The target is an Rrf2 family transcriptional regulator from Alphaproteobacteria. The site combines a glycine-rich loop, short strands with their adjoining loops, and the C-terminal tail.

Target sequence: MLRRSEKLLLAIEAVLDVALHGGGTPVSSRAVAERQNTARRYLEPAFQGLVKAGILAGVRGSDGGYVLARERRRITLADIAGAVGAGRLDEGIEPASSPLGQKVVTPLAAELADGWENLLRGVTLEDLYQRARATQKPAAKARGGDDSQPPGNADFVI

Starting minibinder, 83 residues: SRELRRLLREFLRALERGDRREAARVLRQIRRLYEREGPGFFGRPMEPAIEVFERYFANPDAAERQDVRNALLIIKEKARELQ

Computed backbone of the complex, before any changes:
Amino acid sequence: MLRRSEKLLLAIEAVLDVALHGGGTPVSSRAVAERQNTARRYLEPAFQGLVKAGILAGVRGSDGGYVLARERRRITLADIAGAVGAGRLDEGIEPASSPLGQKVVTPLAAELADGWENLLRGVTLEDLYQRARATQKPAAKARGGDDSQPPGNADFVI
Amino acid sequence: SRELRRLLREFLRALERGDRREAARVLRQIRRLYEREGPGFFGRPMEPAIEVFERYFANPDAAERQDVRNALLIIKEKARELQ
């Protein structure tokens, strides 16, 4: 079983991978697993959560896989974290039994969890996509830049 | 729903023909069906997909190619499910 932070980071990379390698072409979980150097058994629960949360959508068939279910700017890291059960740092923590635990530490943990969630909410997949694009060679960026153009009729015959 | 299935097929055929005017007309009928049936009628991936096309028909320059292609695949998958 992956730890909560491992689930989050694995899911973020998987969604970003679909965004970078998709764009009207489904991305298989096998291809994502190979690029991440991760066993598919760790990715499958993440994909299930991401589909349930409406972040990814599955497409059936031999050429099937996953596509983004929302625009990159409408997907936050908080959305991804929630989809894989990594949204709150204070979830599942046993209640404090001591006066200092109850009066000080538990309220502090809630404040930190709120702060963490707010940070995740402030970062979009679009932000990460742009960071990833900035690491690519100029020729690859130029080809990826065709996504900025309006769709033509050929885009509807897929 | 039979009505949604019919409208989705009409929409997809209009797109394939390049008949943007007819595709936009059918999309408005899909929106009216949603308004009649209420939130959740489309399901999670369908509602954002419909919104992408609504933005596209309102202003084609505001829609990114990748988003429209993803939305199209989602709509096609929904149409298959309703067969």

The binder meets this site mainly through helix 4, with support from helix 3. All structures and binding outcomes here are computed predictions, not measurements. Each mutant is made from, and compared with, the best design so far, called the reference.

## Leu73→Phe

Judged against the starting design, the Leu73→Phe mutant's predicted hold on the target is far looser. Leucine, in helix 4, rests against target Gly24, Pro26 and Ile158, whereas the mutant cannot be placed reliably. The larger ring may be hard to accommodate in this version of the binder, and leucine stays.

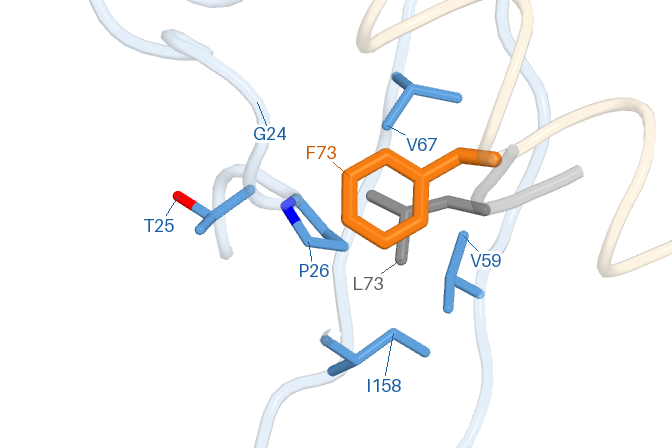
Leu73→Phe near target Gly24, Pro26 and Ile158, with the old side chain gray, the new one orange and target residues blue. Each close-up shows one of several predicted models, with close polar atoms joined by dashes; the text counts only contacts that most of the models share.

## Arg69→Gln + Leu73→Phe

With Arg69→Gln + Leu73→Phe, the binder is expected to bind far less avidly. Arg69, in helix 4, hydrogen-bonds to the backbone of target Gly23 and forms a salt bridge with target Asp155; the mutant has no dependable binding arrangement. Since Leu73→Phe alone also fares badly, glutamine's effect is unclear. Neither is kept.

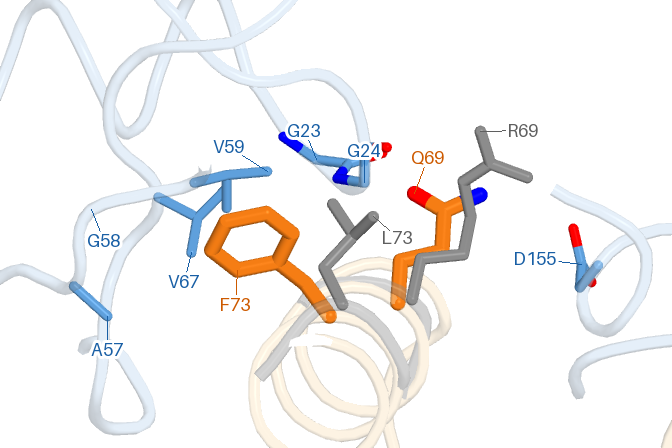
Arg69→Gln + Leu73→Phe, overlaid on the reference's pose, near target Gly23, Gly24, Val67 and Asp155.

## Arg80→Ser

In the Arg80→Ser mutant, modelled recognition of the target is poorer than in the reference. Arginine, near the end of helix 4, lies against target Arg60 despite their like charges, and serine hardly reaches it. Binder Arg65 and Arg69 also lose some contacts with the tail. Side-chain contact may matter more than charge repulsion here, and arginine stays.

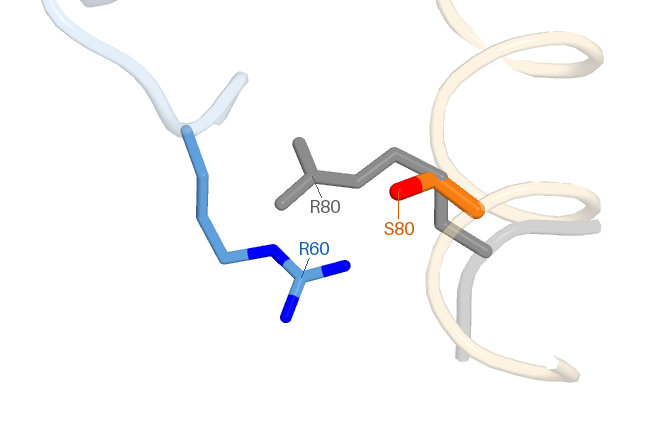
Arg80→Ser beside target Arg60.

## Arg80→Gln

For Arg80→Gln, the prediction is reduced binding. Although longer than serine, glutamine makes no lasting target contact. Binder Pro45 and Glu77 gain contacts, but binder Arg69 and Lys76 lose hydrogen bonds to the target backbone. The substitution is dropped.

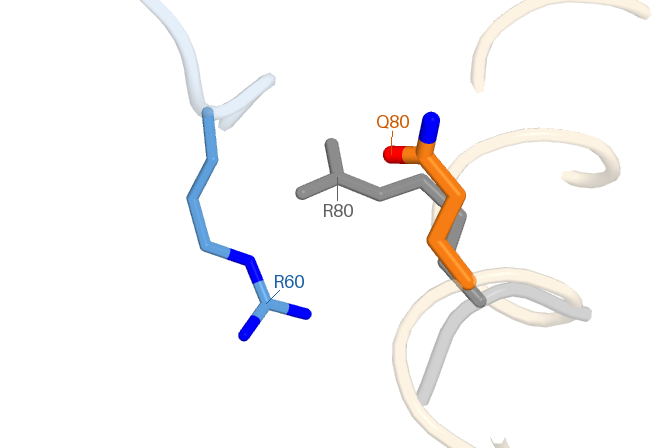
Arg80→Gln beside target Arg60.

## Arg44→Met

The computed interaction with the target benefits from Arg44→Met. Arginine, in helix 3, hydrogen-bonds to the backbone of target Lys52 and touches target Gly54. Methionine gives up that bond, keeps the glycine contact and adds one with target Arg70. A neutral, flexible chain plausibly suits this positively charged neighbourhood better. This mutant becomes the reference.

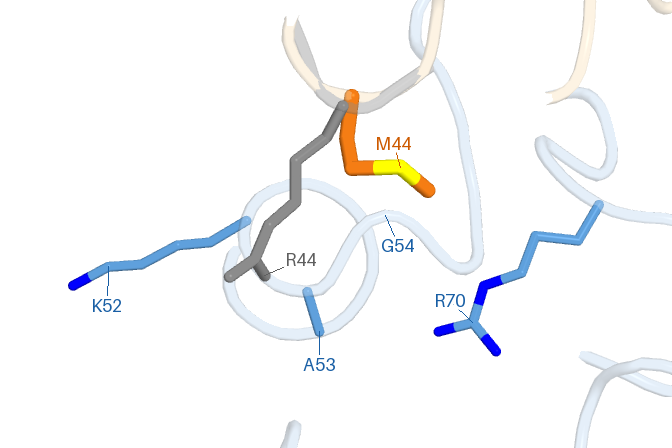
Arg44→Met near target Lys52, Gly54 and Arg70.

## Leu73→Phe with Met44 present

Against the new reference, Leu73→Phe gives a far looser predicted hold. Leucine here sits on target Pro26, and with phenylalanine the binder again has no trustworthy placement. Binder Met44 is evidently not enough to make the ring acceptable, so leucine remains.

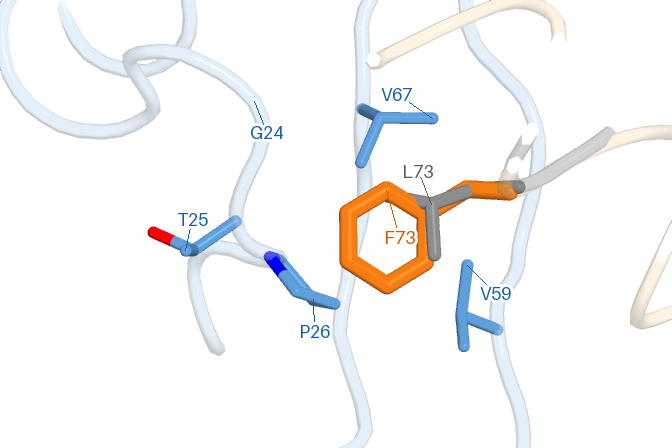
Leu73→Phe near target Pro26, Val59 and Val67.

## Asn70→Glu

With Asn70→Glu, the binder is predicted to bind much less avidly. Asparagine, in helix 4, lies against target Val67, while the mutant yields no reliable complex. A longer, charged chain may be costly to bury beside that nonpolar residue. It is not kept.

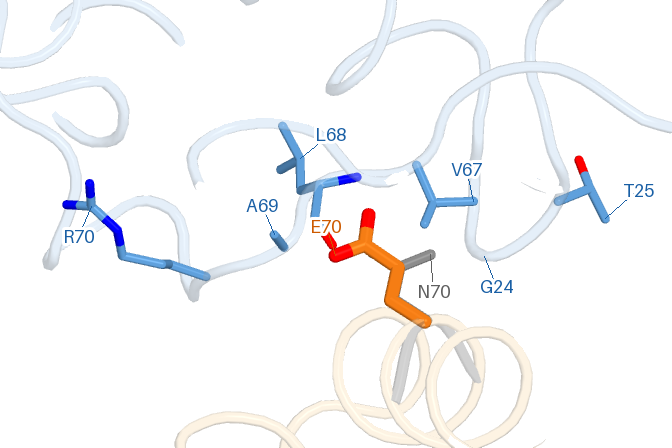
Asn70→Glu, overlaid on the reference's pose, near target Gly24, Thr25 and Val67.

## Asn70→Ser

In the Asn70→Ser mutant, predicted recognition is about equal to the reference's. Serine preserves the contact with target Val67 and hydrogen-bonds to the backbone of target Gly24. A small, neutral polar residue seems sufficient, but without a clear gain asparagine stays.

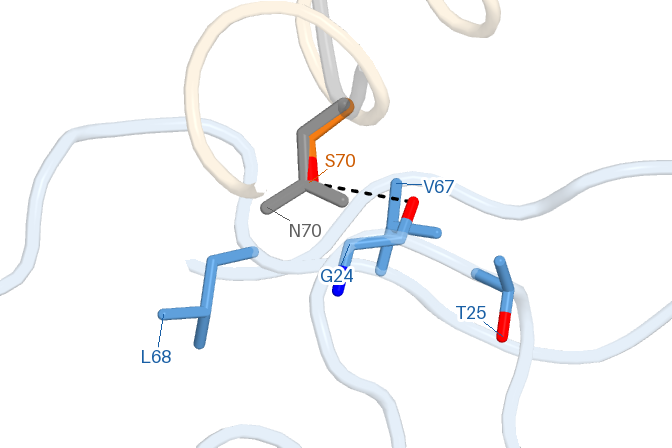
Asn70→Ser near target Gly24 and Val67.

## Phe53→Tyr

The prediction for Phe53→Tyr is weaker binding. Both rings reach from helix 3 to target Phe156, so the contacts do not explain the difference. Burying tyrosine's hydroxyl could carry a cost. Phenylalanine is retained.

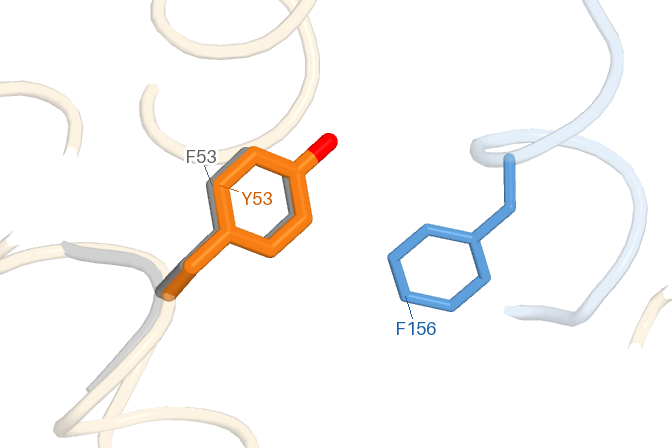
Phe53→Tyr beside target Phe156.

## Arg55→Thr

The modelled interaction suffers with Arg55→Thr. Arginine, in helix 3, forms a salt bridge with target Glu71, whereas the short threonine has no persistent partner. That bridge apparently outweighs any repulsion from nearby target Arg73 and Arg74, and arginine stays.

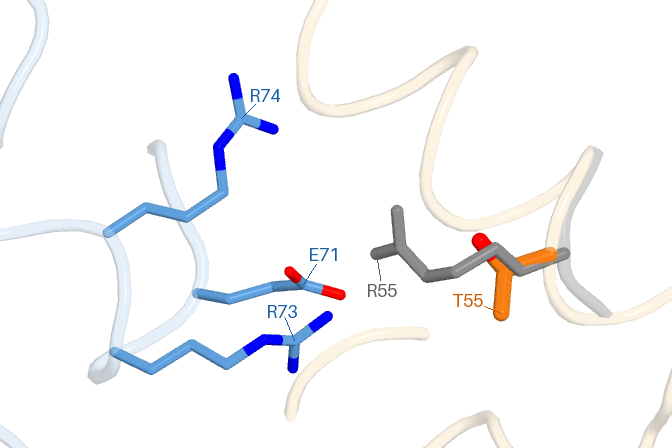
Arg55→Thr near target Glu71, Arg73 and Arg74.

## Leu73→Gln

Compared with the reference, the Leu73→Gln mutant has a far looser predicted hold. Leucine offers target Pro26 a nonpolar surface, whereas with glutamine the binder's position becomes uncertain. A polar amide is probably a poor match for this hydrophobic spot. Leucine stays.

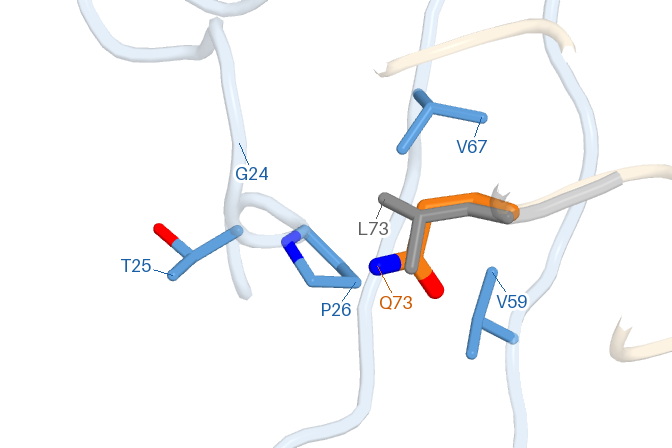
Leu73→Gln near target Pro26, Val59 and Val67.

## Tyr56→His + Glu64→Gln

With Tyr56→His + Glu64→Gln, the binder is expected to bind less avidly. Histidine, in helix 3, loses tyrosine's contacts with target Pro151 and Phe156, and binder Phe53 and Val68 each lose contact with one of that pair. In the loop before helix 4, glutamine replaces the salt bridge to target Arg72 with a hydrogen bond. Either change could be responsible, and neither is kept.

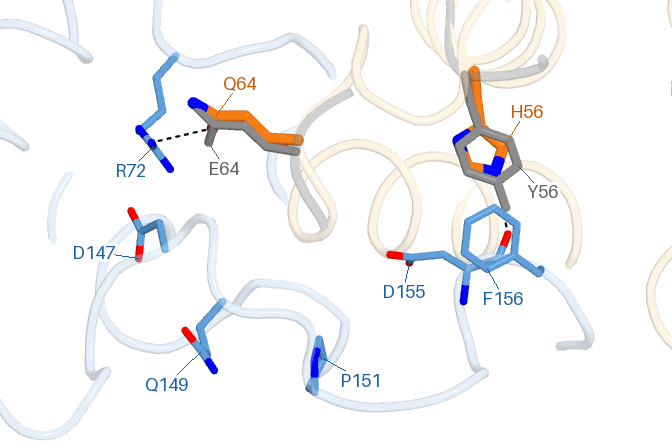
Tyr56→His + Glu64→Gln near target Arg72, Pro151 and Phe156.

## Glu16→Ile

In the Glu16→Ile mutant, computed recognition is poorer than in the reference. From helix 1, both side chains only graze target Phe156 and Val157, leaving the loss unexplained by contacts. Glutamate is retained.

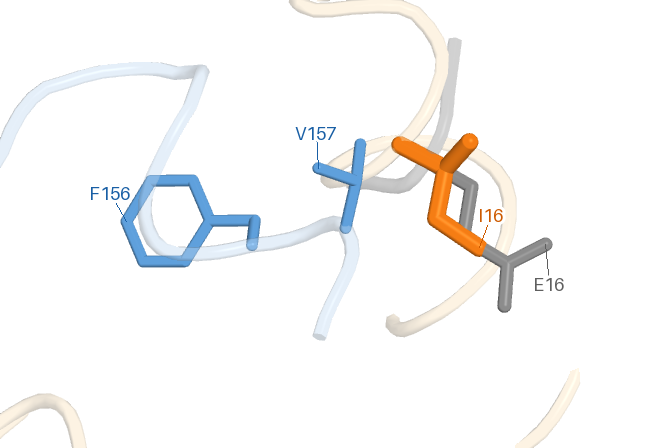
Glu16→Ile near target Phe156 and Val157.

## Pro48→Phe

Pro48→Phe is predicted to enhance binding. Proline, in helix 3, scarcely meets target Ala69 and Arg70, while phenylalanine lies against both and against target Glu71. Binder Leu73 and Glu77 also gain contacts, though binder Asp67 and Arg69 lose some packing. The broad ring probably fills space that proline leaves open. Phe48 joins Met44 in the reference.

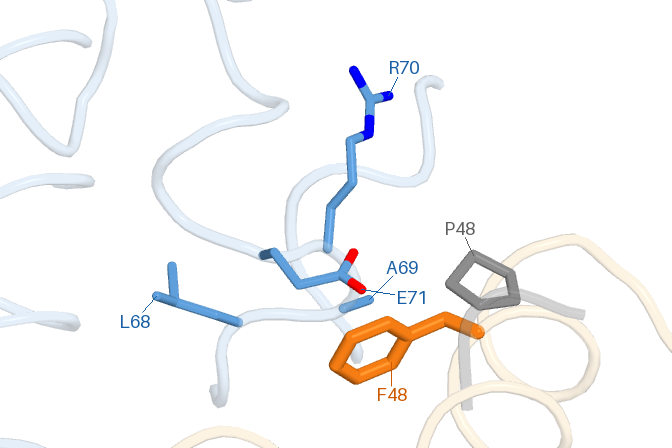
Pro48→Phe near target Ala69, Arg70 and Glu71.

## Arg69→Pro

The predicted interaction suffers with Arg69→Pro. Proline still touches target Gly23 but loses arginine's hydrogen bond to it, the contact with target Gly24 and the salt bridge with target Asp155. Binder Tyr56 and Arg65 also lose tail contacts. Proline seems too short to link the loop and tail, and may distort helix 4. Arginine stays.

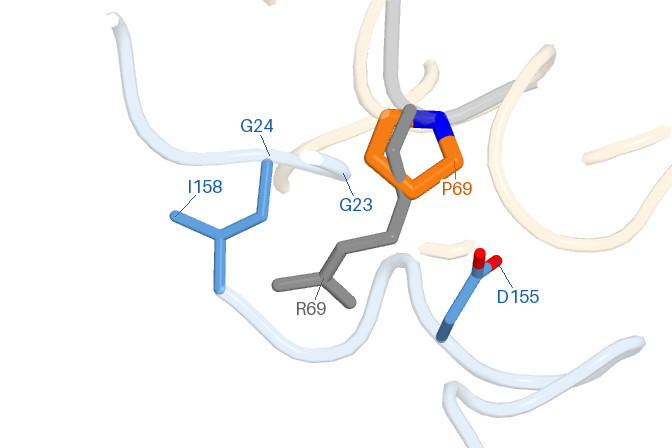
Arg69→Pro near target Gly23, Gly24 and Asp155.

## Leu73→Phe + Arg80→Phe

Judged against the reference, the Leu73→Phe + Arg80→Phe mutant's predicted hold is firmer. Phe73 keeps leucine's contacts with target Gly24, Thr25, Pro26, Val67 and Ile158 and adds target Val59. Phe80 rests on target Arg60, which the reference's arginine only brushes; an aromatic ring can lie against a positive side chain without charge repulsion. Binder Arg69 exchanges its salt bridge with target Asp155 for hydrogen bonds to the target backbone.

Given its earlier losses, Phe73 appears to depend on its surroundings. Binder Phe48, Phe80 or both may help seat it, but neither new substitution is tested alone on this reference. Both are carried forward.

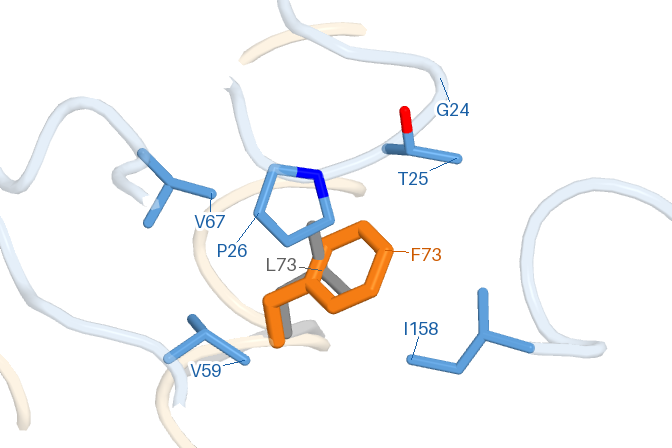
Leu73→Phe near target Gly24, Pro26, Val59, Val67 and Ile158.

## Arg69→Gln

With Arg69→Gln, the binder is expected to bind about as avidly as before. Arginine hydrogen-bonds to the backbones of target Gly24 and Asp155; glutamine instead touches target Gly23 and bonds to the backbone of target Val157. Elsewhere, contacts are both gained and lost. Hydrogen bonding may matter more than charge here, but with no clear gain arginine stays.

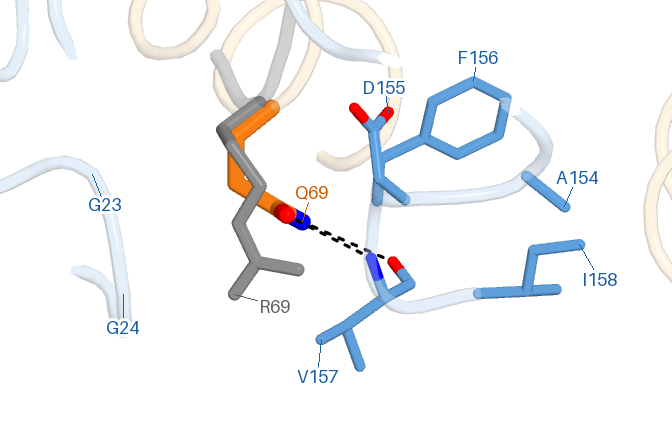
Arg69→Gln near target Gly23, Gly24, Asp155 and Val157.

## The resulting design

The best design carries Arg44→Met + Pro48→Phe + Leu73→Phe + Arg80→Phe. It is predicted to bind far better than the starting design, with a confidently modelled interface.

Final sequence: SRELRRLLREFLRALERGDRREAARVLRQIRRLYEREGPGFFGMPMEFAIEVFERYFANPDAAERQDVRNALFIIKEKAFELQ

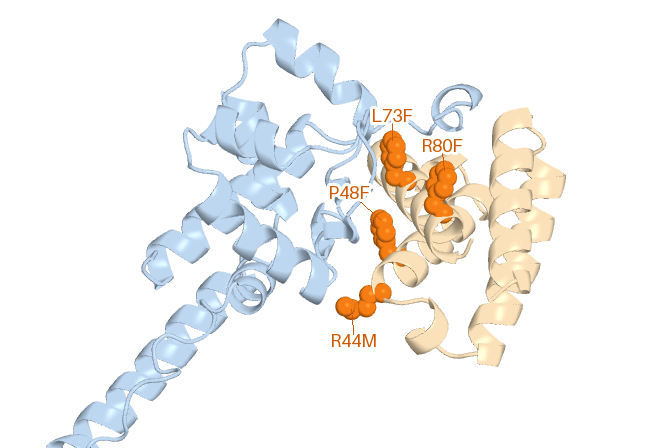
The whole final complex, with the target pale blue, the binder pale orange and the substituted side chains as orange spheres.

## What the target wants from a binder

The predictions favor a hydrophobic face on helix 4, where binder Leu72, Phe73 and Ile74 span the target's tail, glycine-rich loop and strands. They also favor methionine at binder position 44 and phenylalanine at 48. Position 73 needs a nonpolar side chain, with phenylalanine favored only alongside Phe48 and Phe80. Binder Leu15, Phe53, Tyr56, Val68 and Leu72 gather around target Phe156.

Around this core, the predictions favor keeping binder Arg55 opposite target Glu71, a small neutral polar residue at binder position 70, and a long hydrogen-bond donor at 69. Binder Glu64, Arg65 and Glu77 supply further modelled salt bridges, though none is tested alone.

In the binder, the predictions argue against glutamine at 73 and glutamate at 70 most strongly, along with Phe73 on its own. They also disfavor proline at 69, serine or glutamine at 80, tyrosine at 53, threonine at 55, isoleucine at 16, and His56 combined with Gln64.